Side-chain edits in a minibinder to an Actinomadura N-acetyltransferase

The target, a RimJ/RimL family protein N-acetyltransferase from Actinomadura, had the sequence: MNDVATLPLRTERLLLPAWRDDFAADLAAMTGDPRVARHPGQRPWTRAHAAERHRRALDHWSRHGFGWRAVLDAADATFLGVVSLSWLDDALPGIDDPALEIGWWAVADAWGRGTAPEAAGAVLDEAFTRVRIALVVARCAPANRASERVMRKLAMTRHRAVPGLLVYLARPQSPHFSPPGAR

The starting binder, 68 residues long, had the sequence: MKLLYSTDMQFDTFDAAYKFAKEFVDDWDENGDPNITLTPYFYKHKNPEDPNDPFYSFKIYMTDDDDD

Modelled complex:
Amino acid sequence: MNDVATLPLRTERLLLPAWRDDFAADLAAMTGDPRVARHPGQRPWTRAHAAERHRRALDHWSRHGFGWRAVLDAADATFLGVVSLSWLDDALPGIDDPALEIGWWAVADAWGRGTAPEAAGAVLDEAFTRVRIALVVARCAPANRASERVMRKLAMTRHRAVPGLLVYLARPQSPHFSPPGAR
Amino acid sequence: MKLLYSTDMQFDTFDAAYKFAKEFVDDWDENGDPNITLTPYFYKHKNPEDPNDPFYSFKIYMTDDDDD
């Protein structure tokens, strides 16, 4: 039973293993790449920050049985990025139910290939089927149109109660969680 | 006061962090509720890899100035 949670998710092109200690170097390389820090005046993460986030990702798995997943190319295991899944700790207007937050980032060489929506779609499915949460949130700065495009590709819906921030929601599609009158 | 936005982004200078955070405030001033104020807070961080190379971040908080 516990081993099922850590089994890789698989999509058409990707493998998404649970975050492991041996991904620390891949994380540091991705987040330390200047191409990934694309906003004016943004710098790559320090190694210390990458190490801190790596440890927090391992701890989240240990504590909650879900968390970050590495995104690997299914053909050759090349590290392509991360999809995060964690408890939403912040109070957001109009969100009163327990929710998870999903996020994603990818190495520069993986951009423009549909990697993020494919990977995040698998993690959303895990959130609804194995973790069994009723609500997943994604959010980003207003200028981050790339992340907003991924949210739309995932069929997430805009949550308008949080002005000044792009917030999107996903809910399970089962009849139990469907709008009134649906099967 | 409620935390609206926090990010793992790290910036080279206060001015760079300020310019990025200003996008949130400017968007809100144009499109948002006049009873709600967005306030950026900026943080200077020591760089453990180089004490002479600090970096900056920010958080955005919201407050409702309706005191009824």

The site was largely made of loops. On the target, the stretch from H39 to T46 offered exposed backbone, while R43, R47 and R53 supplied positive charge. Target P93, A141, P142, V162, P163 and L165 presented nonpolar surface. The binder met the polar region mainly with loops, and the nonpolar one with its helix and strands.

All structures were computed, and each edit's effect was inferred from the modelled interface, not measured. Every candidate was built from, and compared with, the best design so far, called the reference.

1. The first candidate combined T13D, W28F and E49D. Neither it nor the reference was predicted to be the better binder. Binder loop residue T13 had made no steady contact, helix residue W28 had rested on target P163, and loop residue E49 had touched target T46 and R47. The candidate's pose was too uncertain to show what the new side chains did.

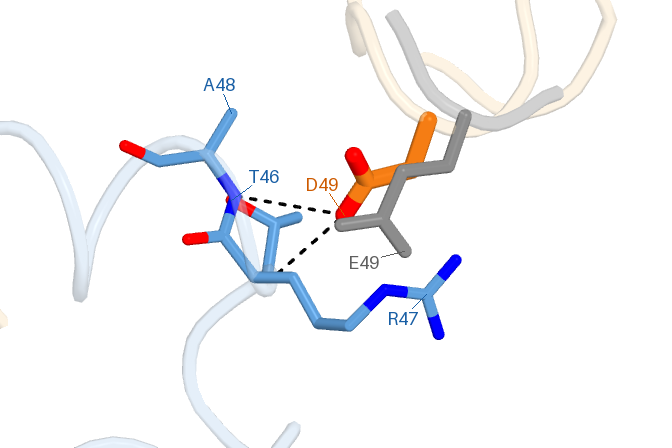
E49D beside target T46, R47 and A48, with the old side chain gray, the new one orange and the target's residues blue. Dashes in these pictures mark polar contacts in a single prediction; a bond that most other predictions lack is treated as absent in the text.

2. F20Y added a hydroxyl to a ring on the binder's helix. Predicted affinity came out about even with the reference. Tyrosine lay against target H39 and A141 just as phenylalanine had, and the hydroxyl found no evident partner.

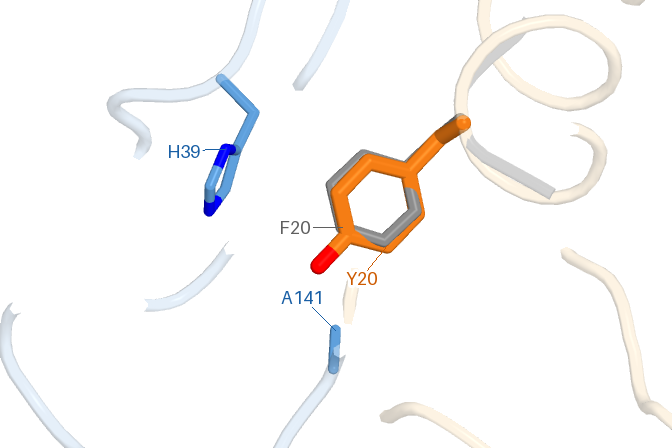
F20Y with target H39 and A141.

3. E49D was tried alone. Per the model, binding moved neither up nor down. The shorter acid lost contact with target T46, kept the hydrogen bond to the backbone of target R47, and formed a salt bridge with that arginine. The exchange apparently balanced out.

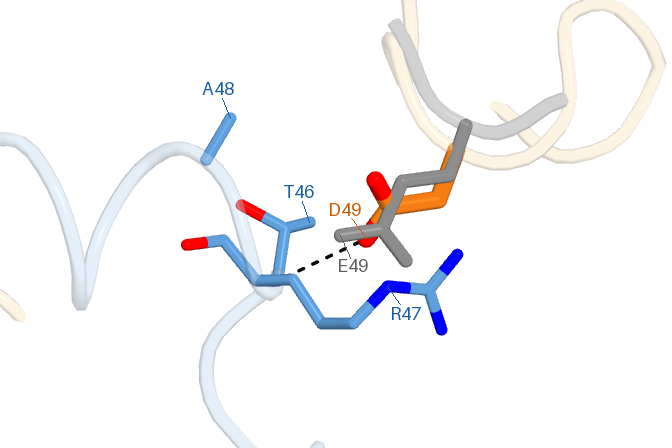
E49D with target T46, R47 and A48.

4. L4Q, F20Q and W28I came together. The computed outcome was a loss in binding. Binder L4, on the first strand, had touched target V162 and L165, while the two helix rings had covered target H39, A141 and P163. No reliable pose emerged. Polar or smaller side chains plausibly covered this surface less well, but no single edit could be blamed.

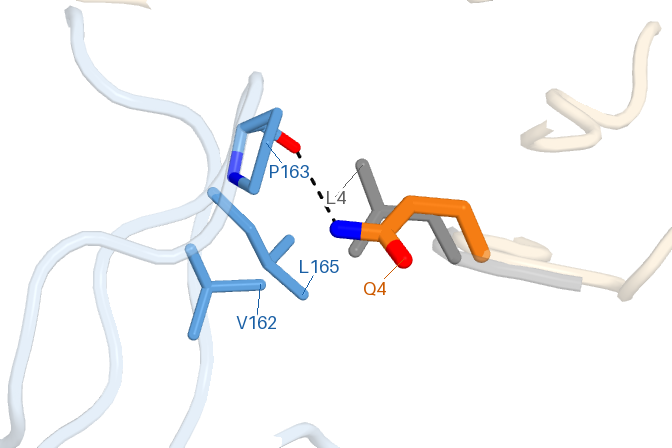
L4Q near target V162, P163 and L165.

5. F20L replaced the helix ring with an aliphatic side chain. The modelled grip neither tightened nor loosened. Leucine remained hydrophobic, but the pose was unresolved, so whether it still reached target H39 and A141 was unknown.

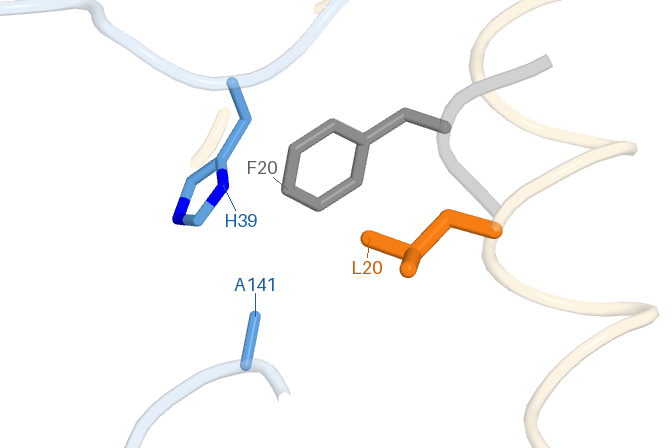
F20L near target H39 and A141.

6. Q10V altered a binder loop. Set against the reference, its predicted binding was indistinguishable. Glutamine had paired its backbone with target R43, lain against target W45 and H49, and hydrogen-bonded to the backbone of target T46. Valine's side chain could not make that last bond, and with no dependable pose the tie went unexplained.

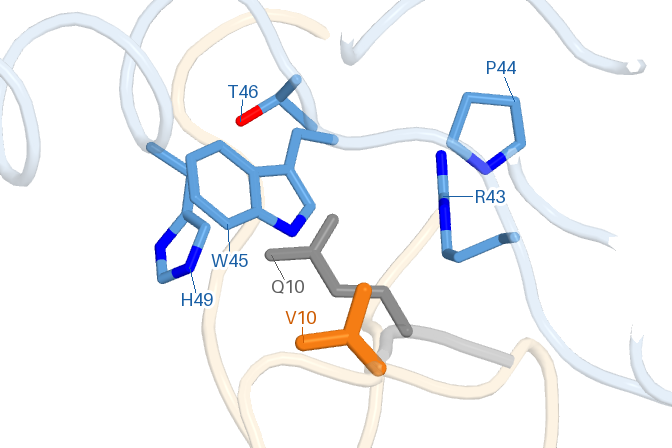
Q10V near target R43, W45, T46 and H49.

7. D8W, E49R and P54W changed binder loop residues. Of the two designs, the reference was predicted to bind better. Binder D8 had bonded to target H49 and R53, E49 had lain against target R47, and P54 had grazed target R43. The new pose was uncertain, but removing acids and adding bulk and positive charge probably suited this arginine-rich surface poorly.

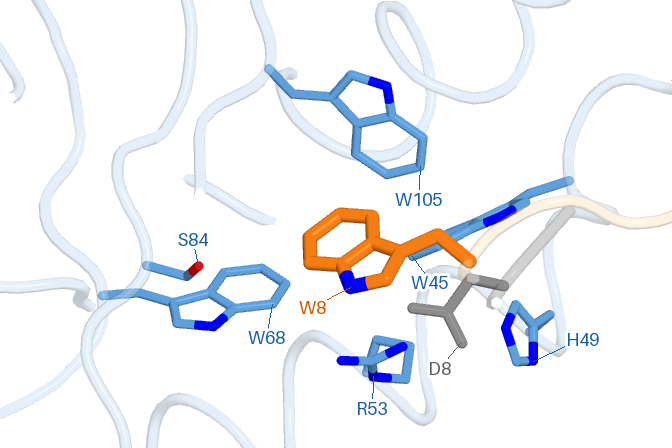
D8W near target W45, H49 and R53.

8. The next candidate carried M9W, F24Y and F55Y. Its predicted affinity came out behind the reference. Binder M9 had touched target H39 and Q42, helix residue F24 had covered target A141, P142 and L165, and strand residue F55 had met target R43 and T46. Each side chain grew, so crowding was possible, but the model gave no firm placement to confirm it.

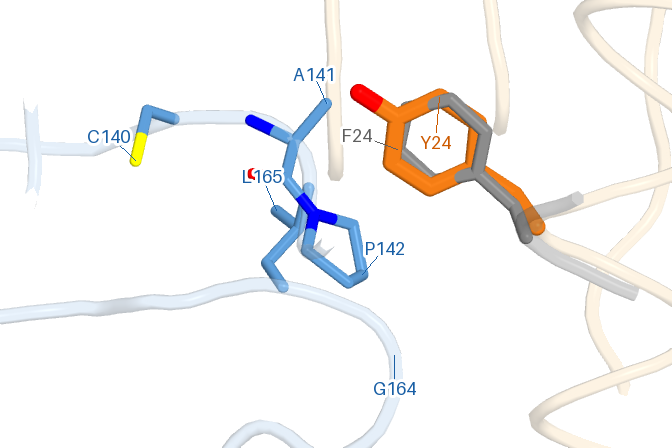
F24Y near target A141, P142 and L165.

9. D27A removed a charge from the binder's helix. Per the model, binding moved upward, and the candidate became the reference. Aspartate had only brushed target P142 and G164, whereas alanine settled against target P163. Binder L4 and W28 gained contact with target P93, and binder F24 traded target A141 for V162, though binder F11 and D12 lost some packing. A small nonpolar group probably fitted this patch better than a carboxylate, which is costly to strip of water.

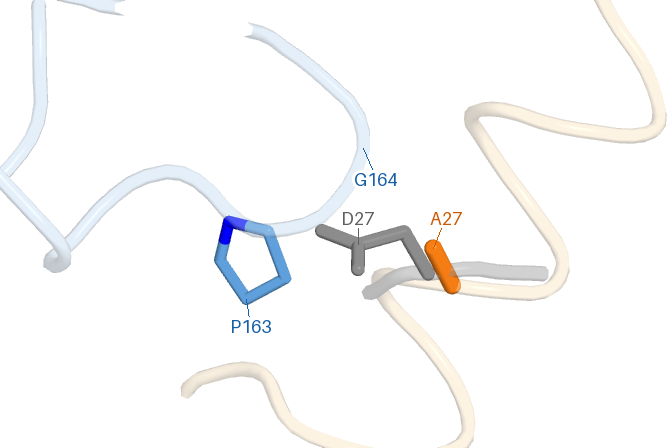
D27A with target P163 and G164, the old binder laid onto the new pose.

10. Y5S, G32N and D53E were combined. The predicted outcome was a large loss in binding. Binder strand residue Y5 had packed against target L165, loop residue G32 had skimmed target P163, and loop residue D53 had formed a salt bridge with target R43. The candidate lacked a trustworthy pose. Lost aromatic surface, a less flexible loop or a misplaced charge could each have contributed.

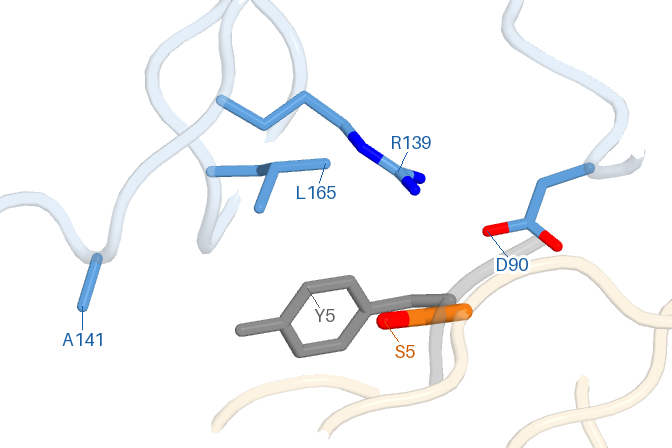
Y5S near target D90, R139, A141 and L165.

11. E49D was retried alone, now with binder A27 in place. The computed grip was about as tight as the reference's. Both acids formed a salt bridge with target R47 and bonded to its backbone. Contact with target T46 was lost as binder P48 reached target A48, so side-chain length again seemed to matter little.

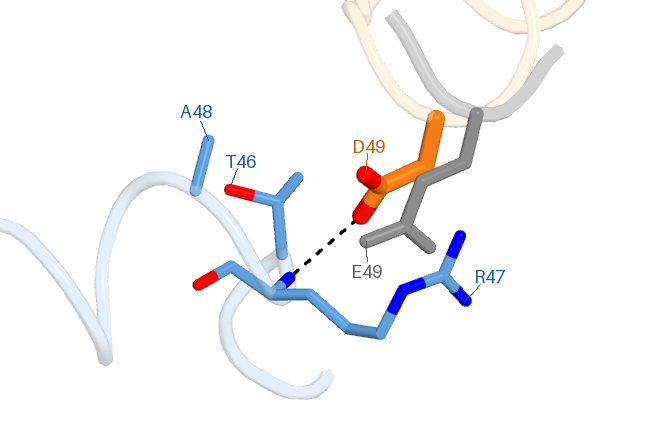
E49D alongside target T46, R47 and A48.

12. D12N neutralized an acid in a binder loop. Against the reference, its modelled binding proved inferior. Asparagine kept the backbone pairing with target G41 and added a bond to that residue's backbone, but gave up the salt bridge to target R43. Binder F24 and A27 also slipped from target V162 and P163. Here a neutral hydrogen bond seemed a poor substitute for the charge pair.

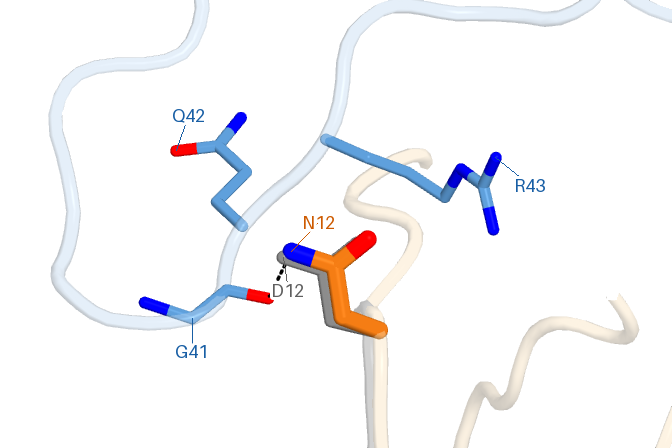
D12N with target G41, Q42 and R43.

13. K44E, F55Y and M62R altered the binder's strands. Of the two designs, the candidate was predicted to bind far better, and it became the reference. Binder position 44 made no steady contact in either form, and Y55 met target R43 and T46 as F55 had. Methionine 62 had rested on target A91 and P93, whereas arginine hydrogen-bonded to the backbone of A91. Binder S6 gained bonds to target D90, and binder I36 reached target P93, while binder L4 left target L92. Arginine may have anchored this target loop, and K44E may have favored the basic site from a distance, but neither effect was isolated.

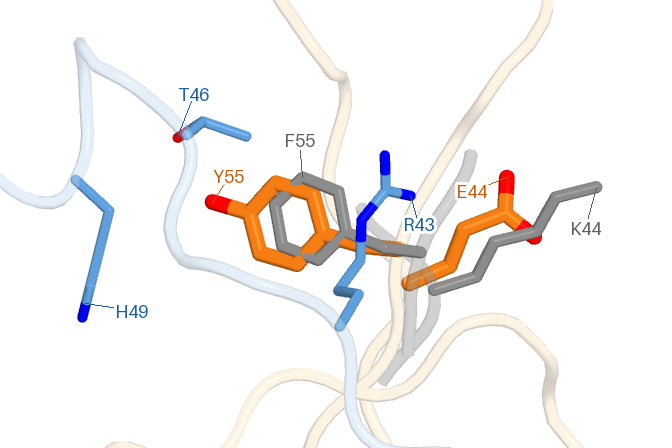
F55Y and K44E, shown with target R43, T46 and H49.

14. D12Y, E49W and R62I replaced charged side chains with hydrophobic ones. Predicted affinity came out far behind the reference. Binder Y12 and W49 still touched target R43 and R47, respectively, but without salt bridges. Binder I62 scarcely reached target A91, and the bonds from binder S6 to target D90 disappeared. Packing apparently could not replace these polar links.

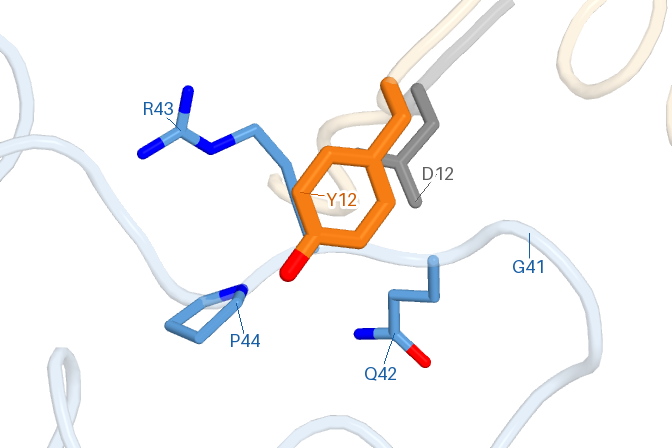
D12Y with target G41, Q42, R43 and P44.

15. L3E, D12N and E49D came together. Per the model, binding stayed about level with the reference. Binder strand residue 3 kept its backbone pairing with target A91, but glutamate brought a like charge near target D90, where leucine had packed. Binder D49 retained only its salt bridge to target R47, and N12 again lacked one to target R43. The contacts did not explain why D12N, unfavorable alone, was tolerated here.

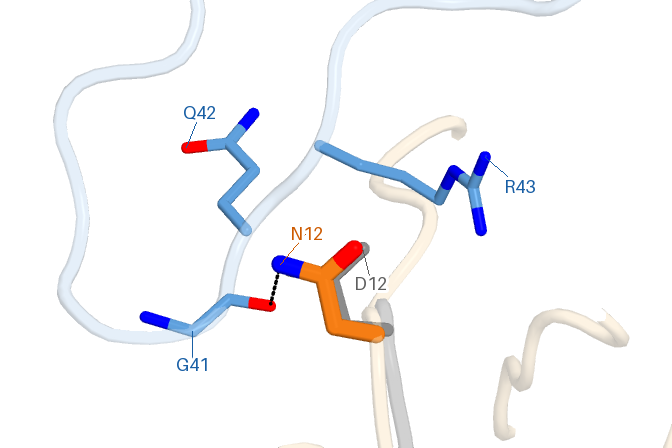
D12N alongside target G41, Q42 and R43.

16. L3E and E49D were joined by L38V. The computed outcome was a gain in binding, and the candidate became the reference. Binder E3 and D49 behaved as in candidate 15, and strand position 38 made no steady target contact before or after. Binder F11 regained target Q42, while binder F24 left target P163. Keeping binder D12 may have given this candidate its edge over the previous one, but L38V also differed, and the contacts offered no clear reason for the gain over the reference.

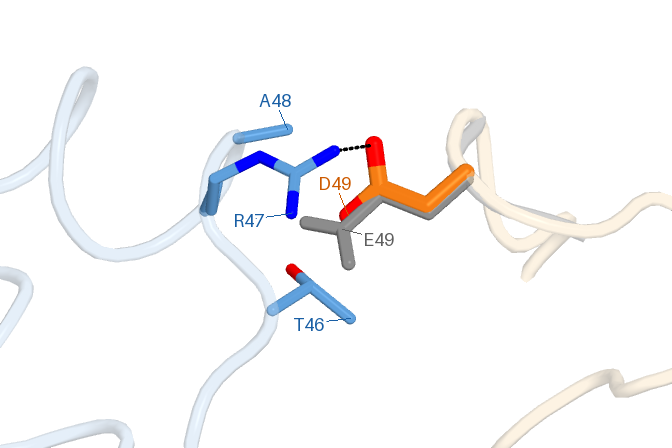
E49D near target T46, R47 and A48.

17. F11L, A27Q and R62A were combined. The predicted grip loosened greatly. Binder L11 still touched target Q42, and Q27 reached target P163 and G164. Binder A62, however, made no steady contact, binder K2 and E3 lost their contacts with target A91, and binder S6 lost its backbone bond to target D90. As in candidate 14, removing the arginine coincided with disruption at this target loop, though other edits accompanied it both times.

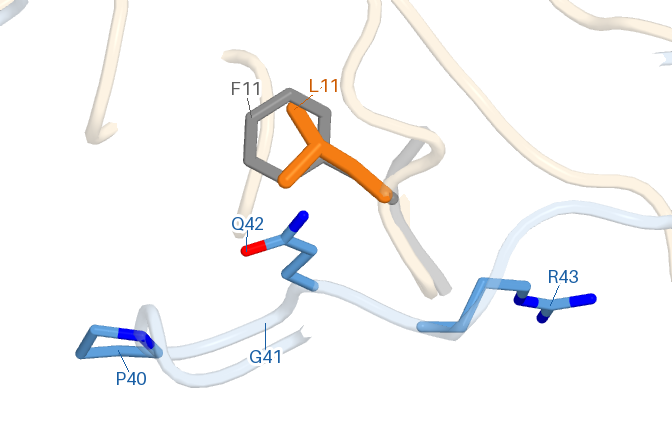
F11L with target P40, G41, Q42 and R43.

Candidate 16 was the best design overall, with a confidently modelled interface and predicted binding far better than the start. It carried L3E, D27A, L38V, K44E, E49D, F55Y and M62R: MKELYSTDMQFDTFDAAYKFAKEFVDAWDENGDPNITVTPYFYEHKNPDDPNDPYYSFKIYRTDDDDD

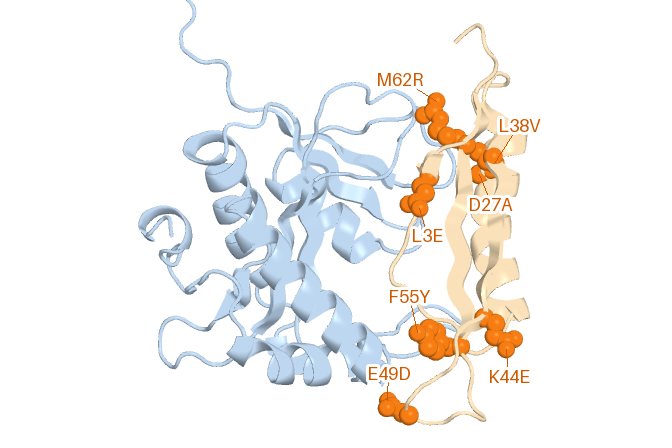
The final complex, with the target pale blue, the binder pale orange and the side chains that differ from the start as orange spheres.

The predictions favored a binder that met the target's arginines with acids: binder D8 at target R53, D12 and D53 at target R43, and either aspartate or glutamate at binder position 49 for target R47. Binder Q10 and D12 also paired their backbones with the target's. On the nonpolar side, the favored design kept binder L4, Y5, F24 and W28 over target P93, V162, P163 and L165, with a small, uncharged A27 against target P163. Binder position 20 tolerated phenylalanine, tyrosine or leucine. At target D90 and A91, the predictions favored hydrogen bonds from binder S6, R62 and the backbone of residue 3.

They disfavored a carboxylate at binder position 27 and, less consistently, neutralizing binder D12. On the evidence of combined edits only, they also disfavored replacing interface acids with bulky rings, shrinking the hydrophobic side chains or making them polar, and removing binder R62.